The target is an endonuclease domain-containing protein, or possibly one domain of it.

Target sequence: MASNEFGAATARESTHNRARRLRRGMTHPERLLWSVLRNRGLGGLKFRRQCPIGSYVVDFYCHERRLVVEVDGESHEGQEKKDARRQEFLQEFGYQVFRVTNDEVLSNLEGVALGIAKAAGVMV

Starting nanobody, numbered sequentially like the target: QVQLVESGGGVVQPGRSLRLSCAASGSISSLFNVGWYRQAPGKQRELVASIFVLIDVTNYADSVKGRFTISRDNSKNTMYLQMNSLKPEDTAVYYCYAIYISRNPGGYDSVAEYWGQGTQVTVSS

Co-folded model of the target and the binder:
């Protein structure tokens, strides 16, 4: 009789480990932006990363302001229809969407951070 | 490289005040965010106060609002945490931190995060 009360598979997937597994999917521009958003770094707002909303997983989300931040690569030329549906879904359910490109994050991180702060209503 | 050095910790009685300082030295890049974290025994490190430097917006943990004040003196490259009305629950190691945005020669930005070694604050009767 083999009893695996804590089965290795079930013991490996804590809520914390699931969140860590999701984090492994970030691109370099996304990680750079996260480094200024994390730990309430942008005006005290709490951002979450890789946040599921409906059938989508958004890059960053601030619940307090219902603000979604998306970092889009330019390799998505054939994805305009899917991107439009994603945008419509988020807006229909009351989310504000702030969208930036990889290049904007890499070459103007301070400007991106200011834009997010403005969208979130943190600007004094 | 930037080095952060905290000072001002100590042992005080409840209701008293302390002022922590965090002096920055070394190479200078654009300062983005500064602040204080604390870690009590057996607890996770938590944000206490921060300054979003670009627009000078401060943020405080709910547990310290109205009692603690974060500030900085640009001429001395020093950040301060004024801690008034101290409670035993404020006992922790306090760490300053700073986030800088660096300018690479190729025109792309990078982010550097620095932490101090920590200073002990003990509030007990």
């Amino acid at each position: 009789m083999a009893s695996n009360e804590f089965g290795a598979a079930t013991a490996r997937e804590s809520t914390h480990n699931r969140a860590r597994r999701l984090r492994r999917g970030m691109t370099h521009p996304e990680r750079l932006l996260w480094s200024v958003l994390r730990n309430r770094g942008l005006g005290g707002l709490k951002f979450r990363r890789q946040c599921p909303i409906g059938s989508y997983v958004v890059d960053f989300y601030c619940h307090e302001r219902r603000l979604v931040v998306e970092v889009d690569g330019e390799s998505h030329e054939g994805q305009e229809k899917k991107d439009a549906r994603r945008q419509e879904f988020l807006q229909e359910f009351g989310y504000q969407v702030f969208r930036v490109t990889n290049d904007e994050v890499l070459s103007n991180l301070e400007g991106v951070a200011l834009g997010i702060a403005k969208a979130a209503g943190v600007m004094v | 490289q930037v080095q952060l050095v905290e000072s001002g910790g100590g042992v005080v009685q409840p209701g008293r005040s302390l002022r922590l300082s965090c002096a920055a030295s070394g190479s200078i890049s654009s300062l983005f965010n500064v602040g204080w974290y604390r870690q009590a025994p057996g607890k996770q490190r938590e944000l206490v106060a921060s300054i979003f430097v670009l627009i000078d917006v401060t943020n405080y943990a709910d547990s310290v609002k109205g009692r603690f004040t974060i500030s900085r003196d640009n001429s001395k490259n020093t950040m301060y945490l004024q801690m008034n009305s101290l409670k035993p629950e404020d006992t922790a190691v306090y760490y300053c931190y700073a986030i800088y945005i660096s300018r690479n020669p190729g025109g792309y930005d990078s982010v550097a995060e620095y932490w101090g070694q920590g200073t002990q604050v003990t509030v007990s009767s």

All structures and outcomes here are computed predictions, and none rests on a binding measurement.

The first design makes L54I in CDR2 and Y108M in CDR3, and ranks far lower than the starting nanobody, which remains the baseline. Originally, L54 rests against target E110 and L114, and Y108 against target L106 and S107. Both replacements are hydrophobic, but isoleucine branches closer to the backbone and methionine has no ring. The variant cannot be placed reliably on the target, so its contacts are unknown.

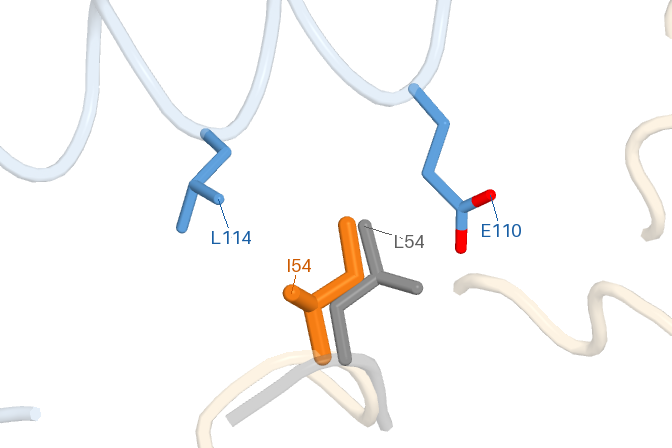
L54I beside target E110 and L114, with the old side chain in gray, the new one in orange and target residues in blue. Here and below, any dashes link polar atoms that lie close in one sampled model; the text follows the consensus of the predictions, so the two can differ.

With I99K in CDR3, predicted affinity is about the same. I99 only grazes target S35, whereas the longer lysine lies against S35 and V36 and hydrogen-bonds to the target backbone at S35, V36 and R38. Binder E113 gains a hydrogen bond to target N39, while binder N59 and Y108 lose touch with target G44 and S107. Those losses, and the cost of drawing a charge away from water, may cancel the gains. The baseline keeps I99.

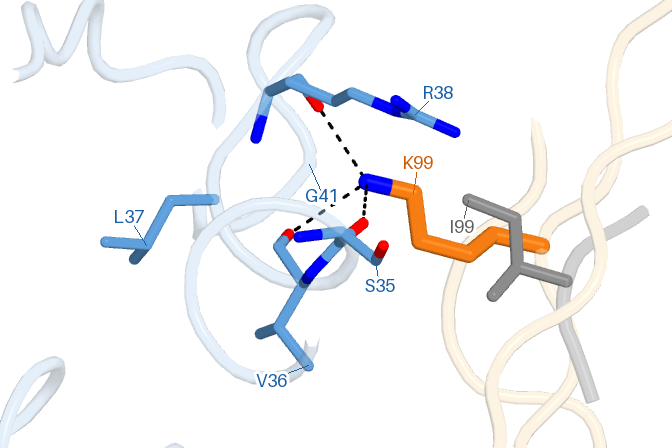
I99K with target S35, V36, L37, R38 and G41.

A design combining F52G and N59I in CDR2 with E113R in CDR3 ranks far lower and yields no trustworthy complex. In the baseline, F52 covers target L42, G43 and A117, N59 touches target G43 and G44, and E113 forms a salt bridge with target R38. Glycine removes a large hydrophobic surface, and arginine would set like charges face to face. Either could be costly, but the three substitutions cannot be judged separately.

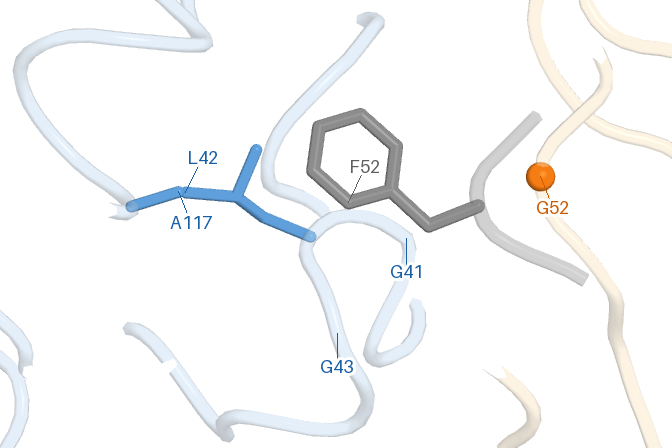
F52G, overlaid on the baseline pose, near target G41, L42, G43 and A117.

R103G, Y108F and D109I, all in CDR3, together give a far lower rank, again without a dependable binding pose. R103 has no lasting contact to lose, and Y108F removes only a hydroxyl. D109, however, touches target L109, hydrogen-bonds to its backbone and makes a backbone-to-backbone bond with target L106. A branched isoleucine or a flexible glycine might disturb this loop, and the baseline stays as it is.

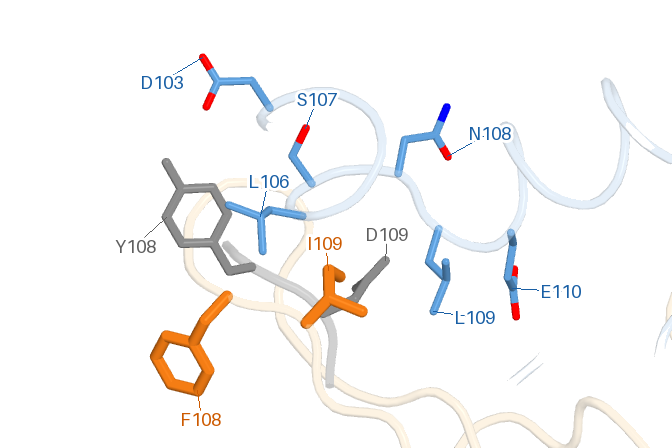
D109I and Y108F, overlaid on the baseline pose, near target D103 and L106 to E110.

The single CDR1 substitution N33T raises predicted affinity and becomes the baseline. Like asparagine, threonine sits against target G41 and hydrogen-bonds to its backbone. Binder E113 also picks up a bond to target N39, but that appeared with I99K too, without benefit. The contacts therefore leave the gain largely unexplained; threonine may simply make the same bond with a shorter, less mobile side chain.

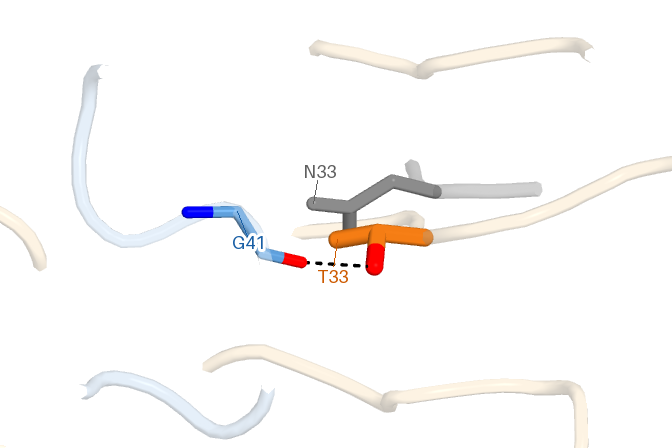
N33T next to target G41.

Pairing I55V in CDR2 with Y108T lowers the rank, so the pair is dropped. Valine, one carbon smaller, touches target M123 where the baseline's isoleucine touches V122. Threonine at 108 still meets target L106 but no longer S107. The lost ring is a plausible cause, although this design does not isolate it.

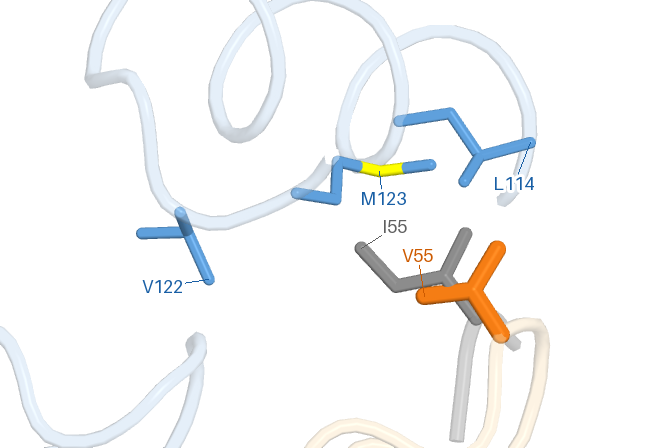
I55V with target L114, V122 and M123.

For Y108L alone, predicted affinity is far lower than for the baseline. Leucine keeps the contact with target L106 and gives up the one with S107. Hydrophobic character is evidently not enough here, and the flat ring of tyrosine probably spans this helix end better.

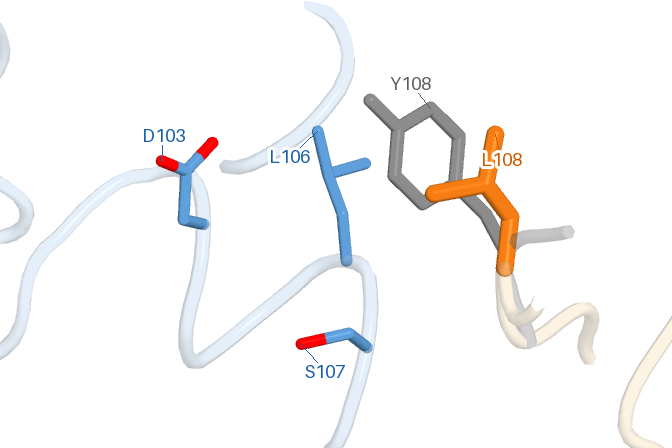
Y108L near target D103, L106 and S107.

The next design carries F32H in CDR1 with Y97W and D109W in CDR3, and it ranks far lower. No reliable pose emerges. Baseline F32 sits on target V36 and A113, a nonpolar patch likely to suit histidine less well. Tryptophan adds bulk both at Y97, which merely brushes target N39 and R40, and at D109, beside the target backbone. Which change matters most is unknown.

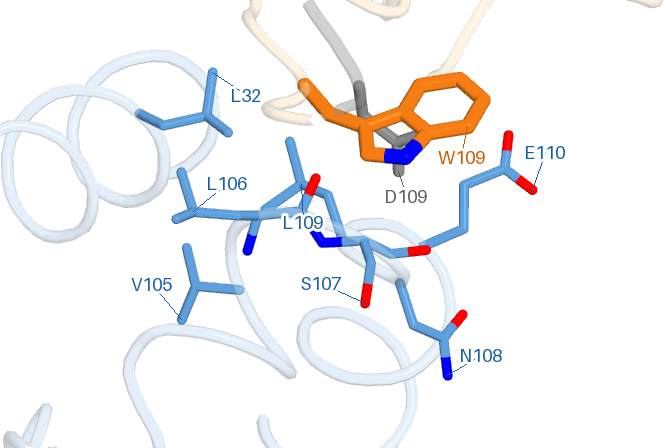
D109W, overlaid on the baseline pose, near target L32 and V105 to E110.

Predicted affinity also falls far below the baseline with T33I, S50G in CDR2 and V111I in CDR3. I33 touches target V36 and G41 but has no hydroxyl to bond to the G41 backbone. G50 loses a faint contact with target G44. V111 lies against target L32, S35 and V36, yet the larger isoleucine retains only L32, suggesting a tight space. Binder F32 and F52 gain contacts, while I101, D109 and E113 lose some, so the effects extend beyond the substituted positions.

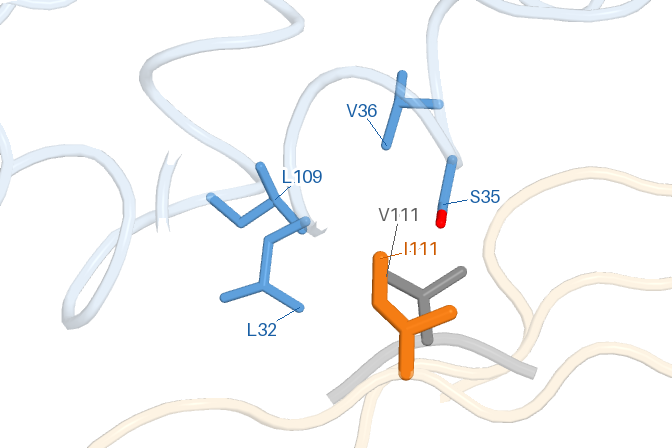
V111I among target L32, S35, V36 and L109.

F52D with D109V ranks far lower, and the model finds no convincing placement for it. Aspartate would put a charge where F52 covers nonpolar target L42 and A117, while valine cannot reproduce the side-chain hydrogen bonding of D109. Both are plausible penalties, and neither substitution is kept.

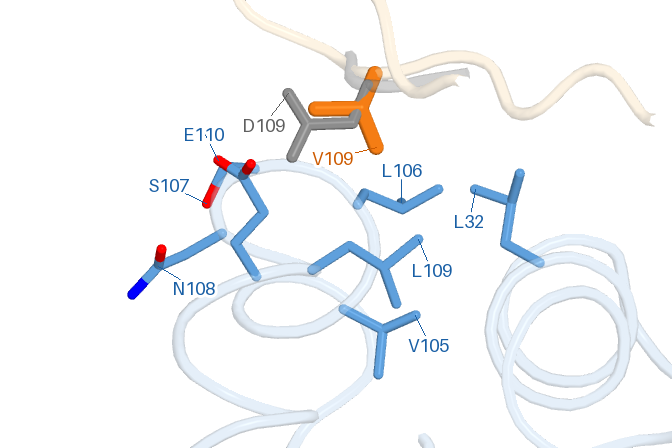
D109V near target L32 and V105 to E110.

Y108P, on its own, ranks lower than the baseline. Proline touches target L106 but not S107, and in CDR2, I55 and N59 lose target V122 and G44. The contacts do not explain why proline costs less than leucine does.

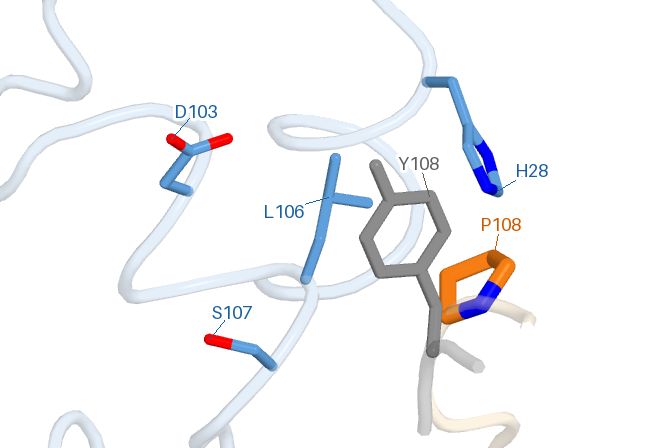
Y108P with target H28, D103, L106 and S107.

Substituting Y108R brings a large drop in predicted affinity. Arginine hardly reaches target L106 and misses S107, and binder I55 again loses target V122. A long, charged side chain appears to be a poor stand-in for the ring, so the baseline retains tyrosine.

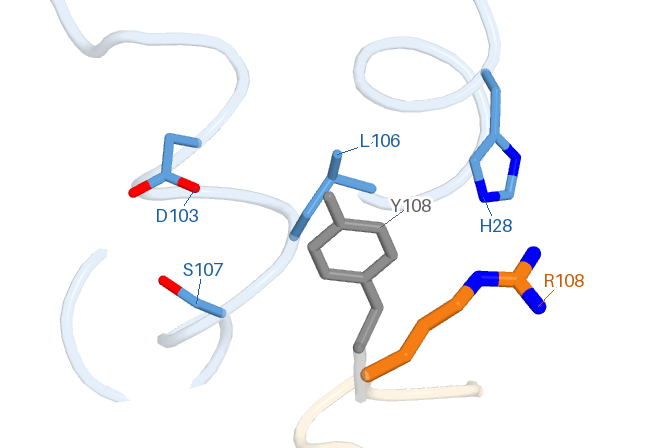
Y108R with target H28, D103, L106 and S107.

I55V returns alongside D109Y, and this design ranks higher, becoming the baseline. V55 again trades target V122 for M123. Y109 preserves the backbone bond with target L106 and, though it loses aspartate's bond to the L109 backbone, lies along target S107, N108, L109 and E110. Binder I101 meanwhile loses target V36 and L109. The broader coverage by tyrosine, and removal of a negative charge near target E110, may explain the gain, but neither substitution is tested alone.

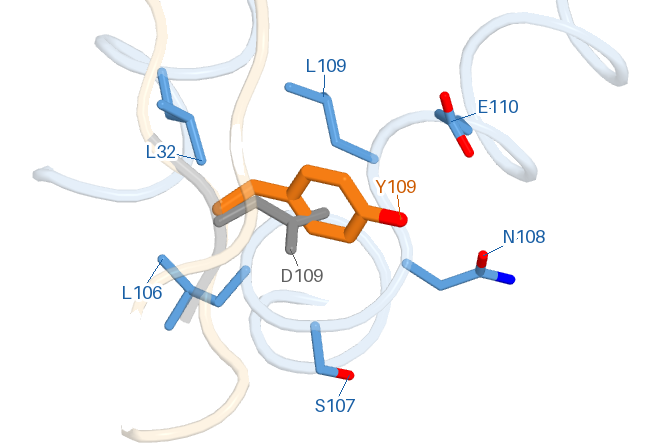
D109Y with target L32 and L106 to E110.

Adding S30K in CDR1 with G106S and E113D in CDR3 gives higher predicted affinity, and all three are carried forward. S30 has no stable contact, whereas K30 forms a salt bridge with target E110. Position 106 stays off the target, and the shorter D113 keeps the salt bridge with target R38. Binder Y97 and Y109 gain hydrogen bonds to target N39 and E110 respectively, while binder V57 loses target V122. The new charge pair is an appealing explanation, though the credit belongs to the set.

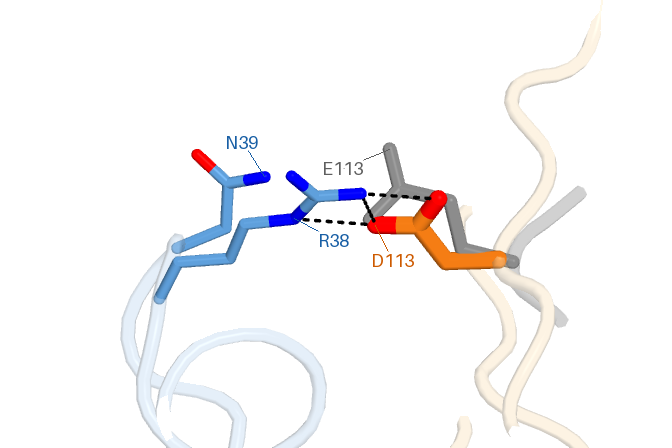
E113D beside target R38 and N39.

A design with L54M and V111P ranks lower and is set aside. Methionine keeps leucine's contacts with target E110 and L114, while proline holds target L32 and S35 but not V36. Binder I101 and Y109 gain some contacts, yet Y108 leaves target L106 and S107, and Y109 loses its backbone bond to L106. Proline's restricted backbone may be reshaping CDR3, though a contribution from methionine cannot be excluded.

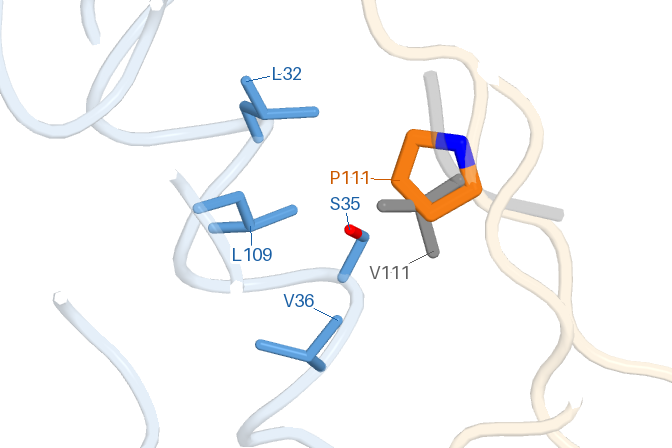
V111P among target L32, S35, V36 and L109.

With F52W and I99T, predicted affinity is far lower. Tryptophan keeps target L42 and A117, loses G43 and adds A113, L114 and M123, and framework Y37 gains contact with target N39. I99, which in this baseline rests on target V36 and G41, becomes a threonine that just skims S35. The larger ring may fit awkwardly, or the loss at 99 may outweigh it; either way, touching more residues does not ensure a higher rank.

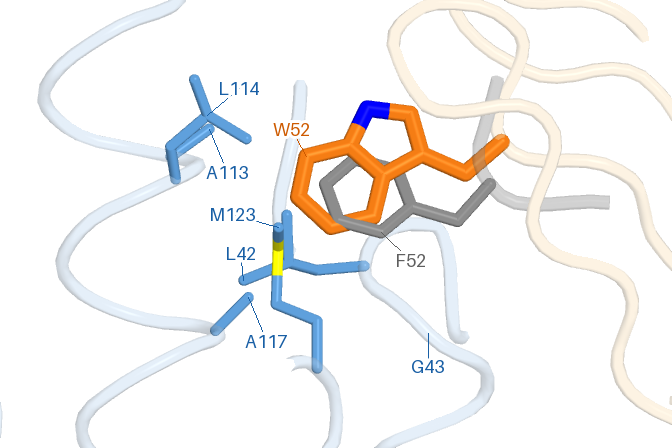
F52W with target L42, G43, A113, L114, A117 and M123.

The best design overall is thus the baseline carrying S30K, N33T, I55V, G106S, D109Y and E113D. It ranks far higher than the starting nanobody, and its interface is predicted with confidence.

Final sequence: QVQLVESGGGVVQPGRSLRLSCAASGSISKLFTVGWYRQAPGKQRELVASIFVLVDVTNYADSVKGRFTISRDNSKNTMYLQMNSLKPEDTAVYYCYAIYISRNPSGYYSVADYWGQGTQVTVSS

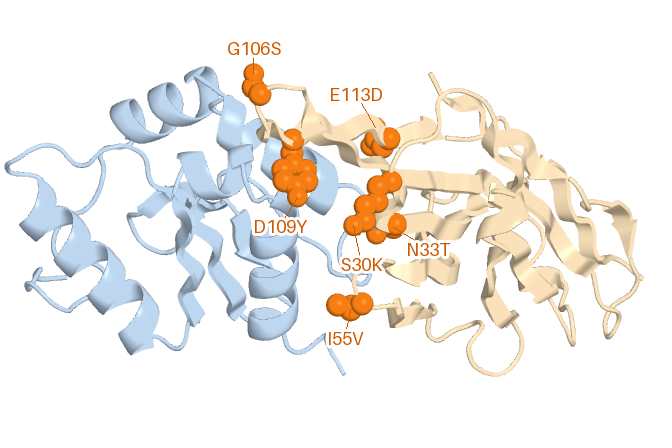
The whole final complex, with the target in pale blue, the nanobody in pale orange and side chains that differ from the start as orange spheres.

For this target, the predictions favor a hydrophobic center of well-fitted side chains. Binder F32, I99 and V111 gather around target V36, F52 covers target L42 and A117, and L54 and V55 meet target L114 and M123. In CDR3 they favor tyrosine at 108, spanning target L106 and S107, and at 109, running along S107 to E110 with its backbone bonded to L106.

Around that center, they favor complementary polar groups: a small hydrogen-bonding residue at 33 for the backbone of target G41, Y37 and Y97 for target N39, a positive charge at 30 for target E110 and a negative one at 113 for target R38.

The single substitutions give the firmest guidance, which is to prefer threonine to asparagine at 33 and to avoid leucine, proline or arginine at 108. Replacing F32 or F52, enlarging or stiffening position 111, removing the hydrogen bond at 33 and reversing the charge at 113 also look unfavorable, though each is seen only in combination with other substitutions.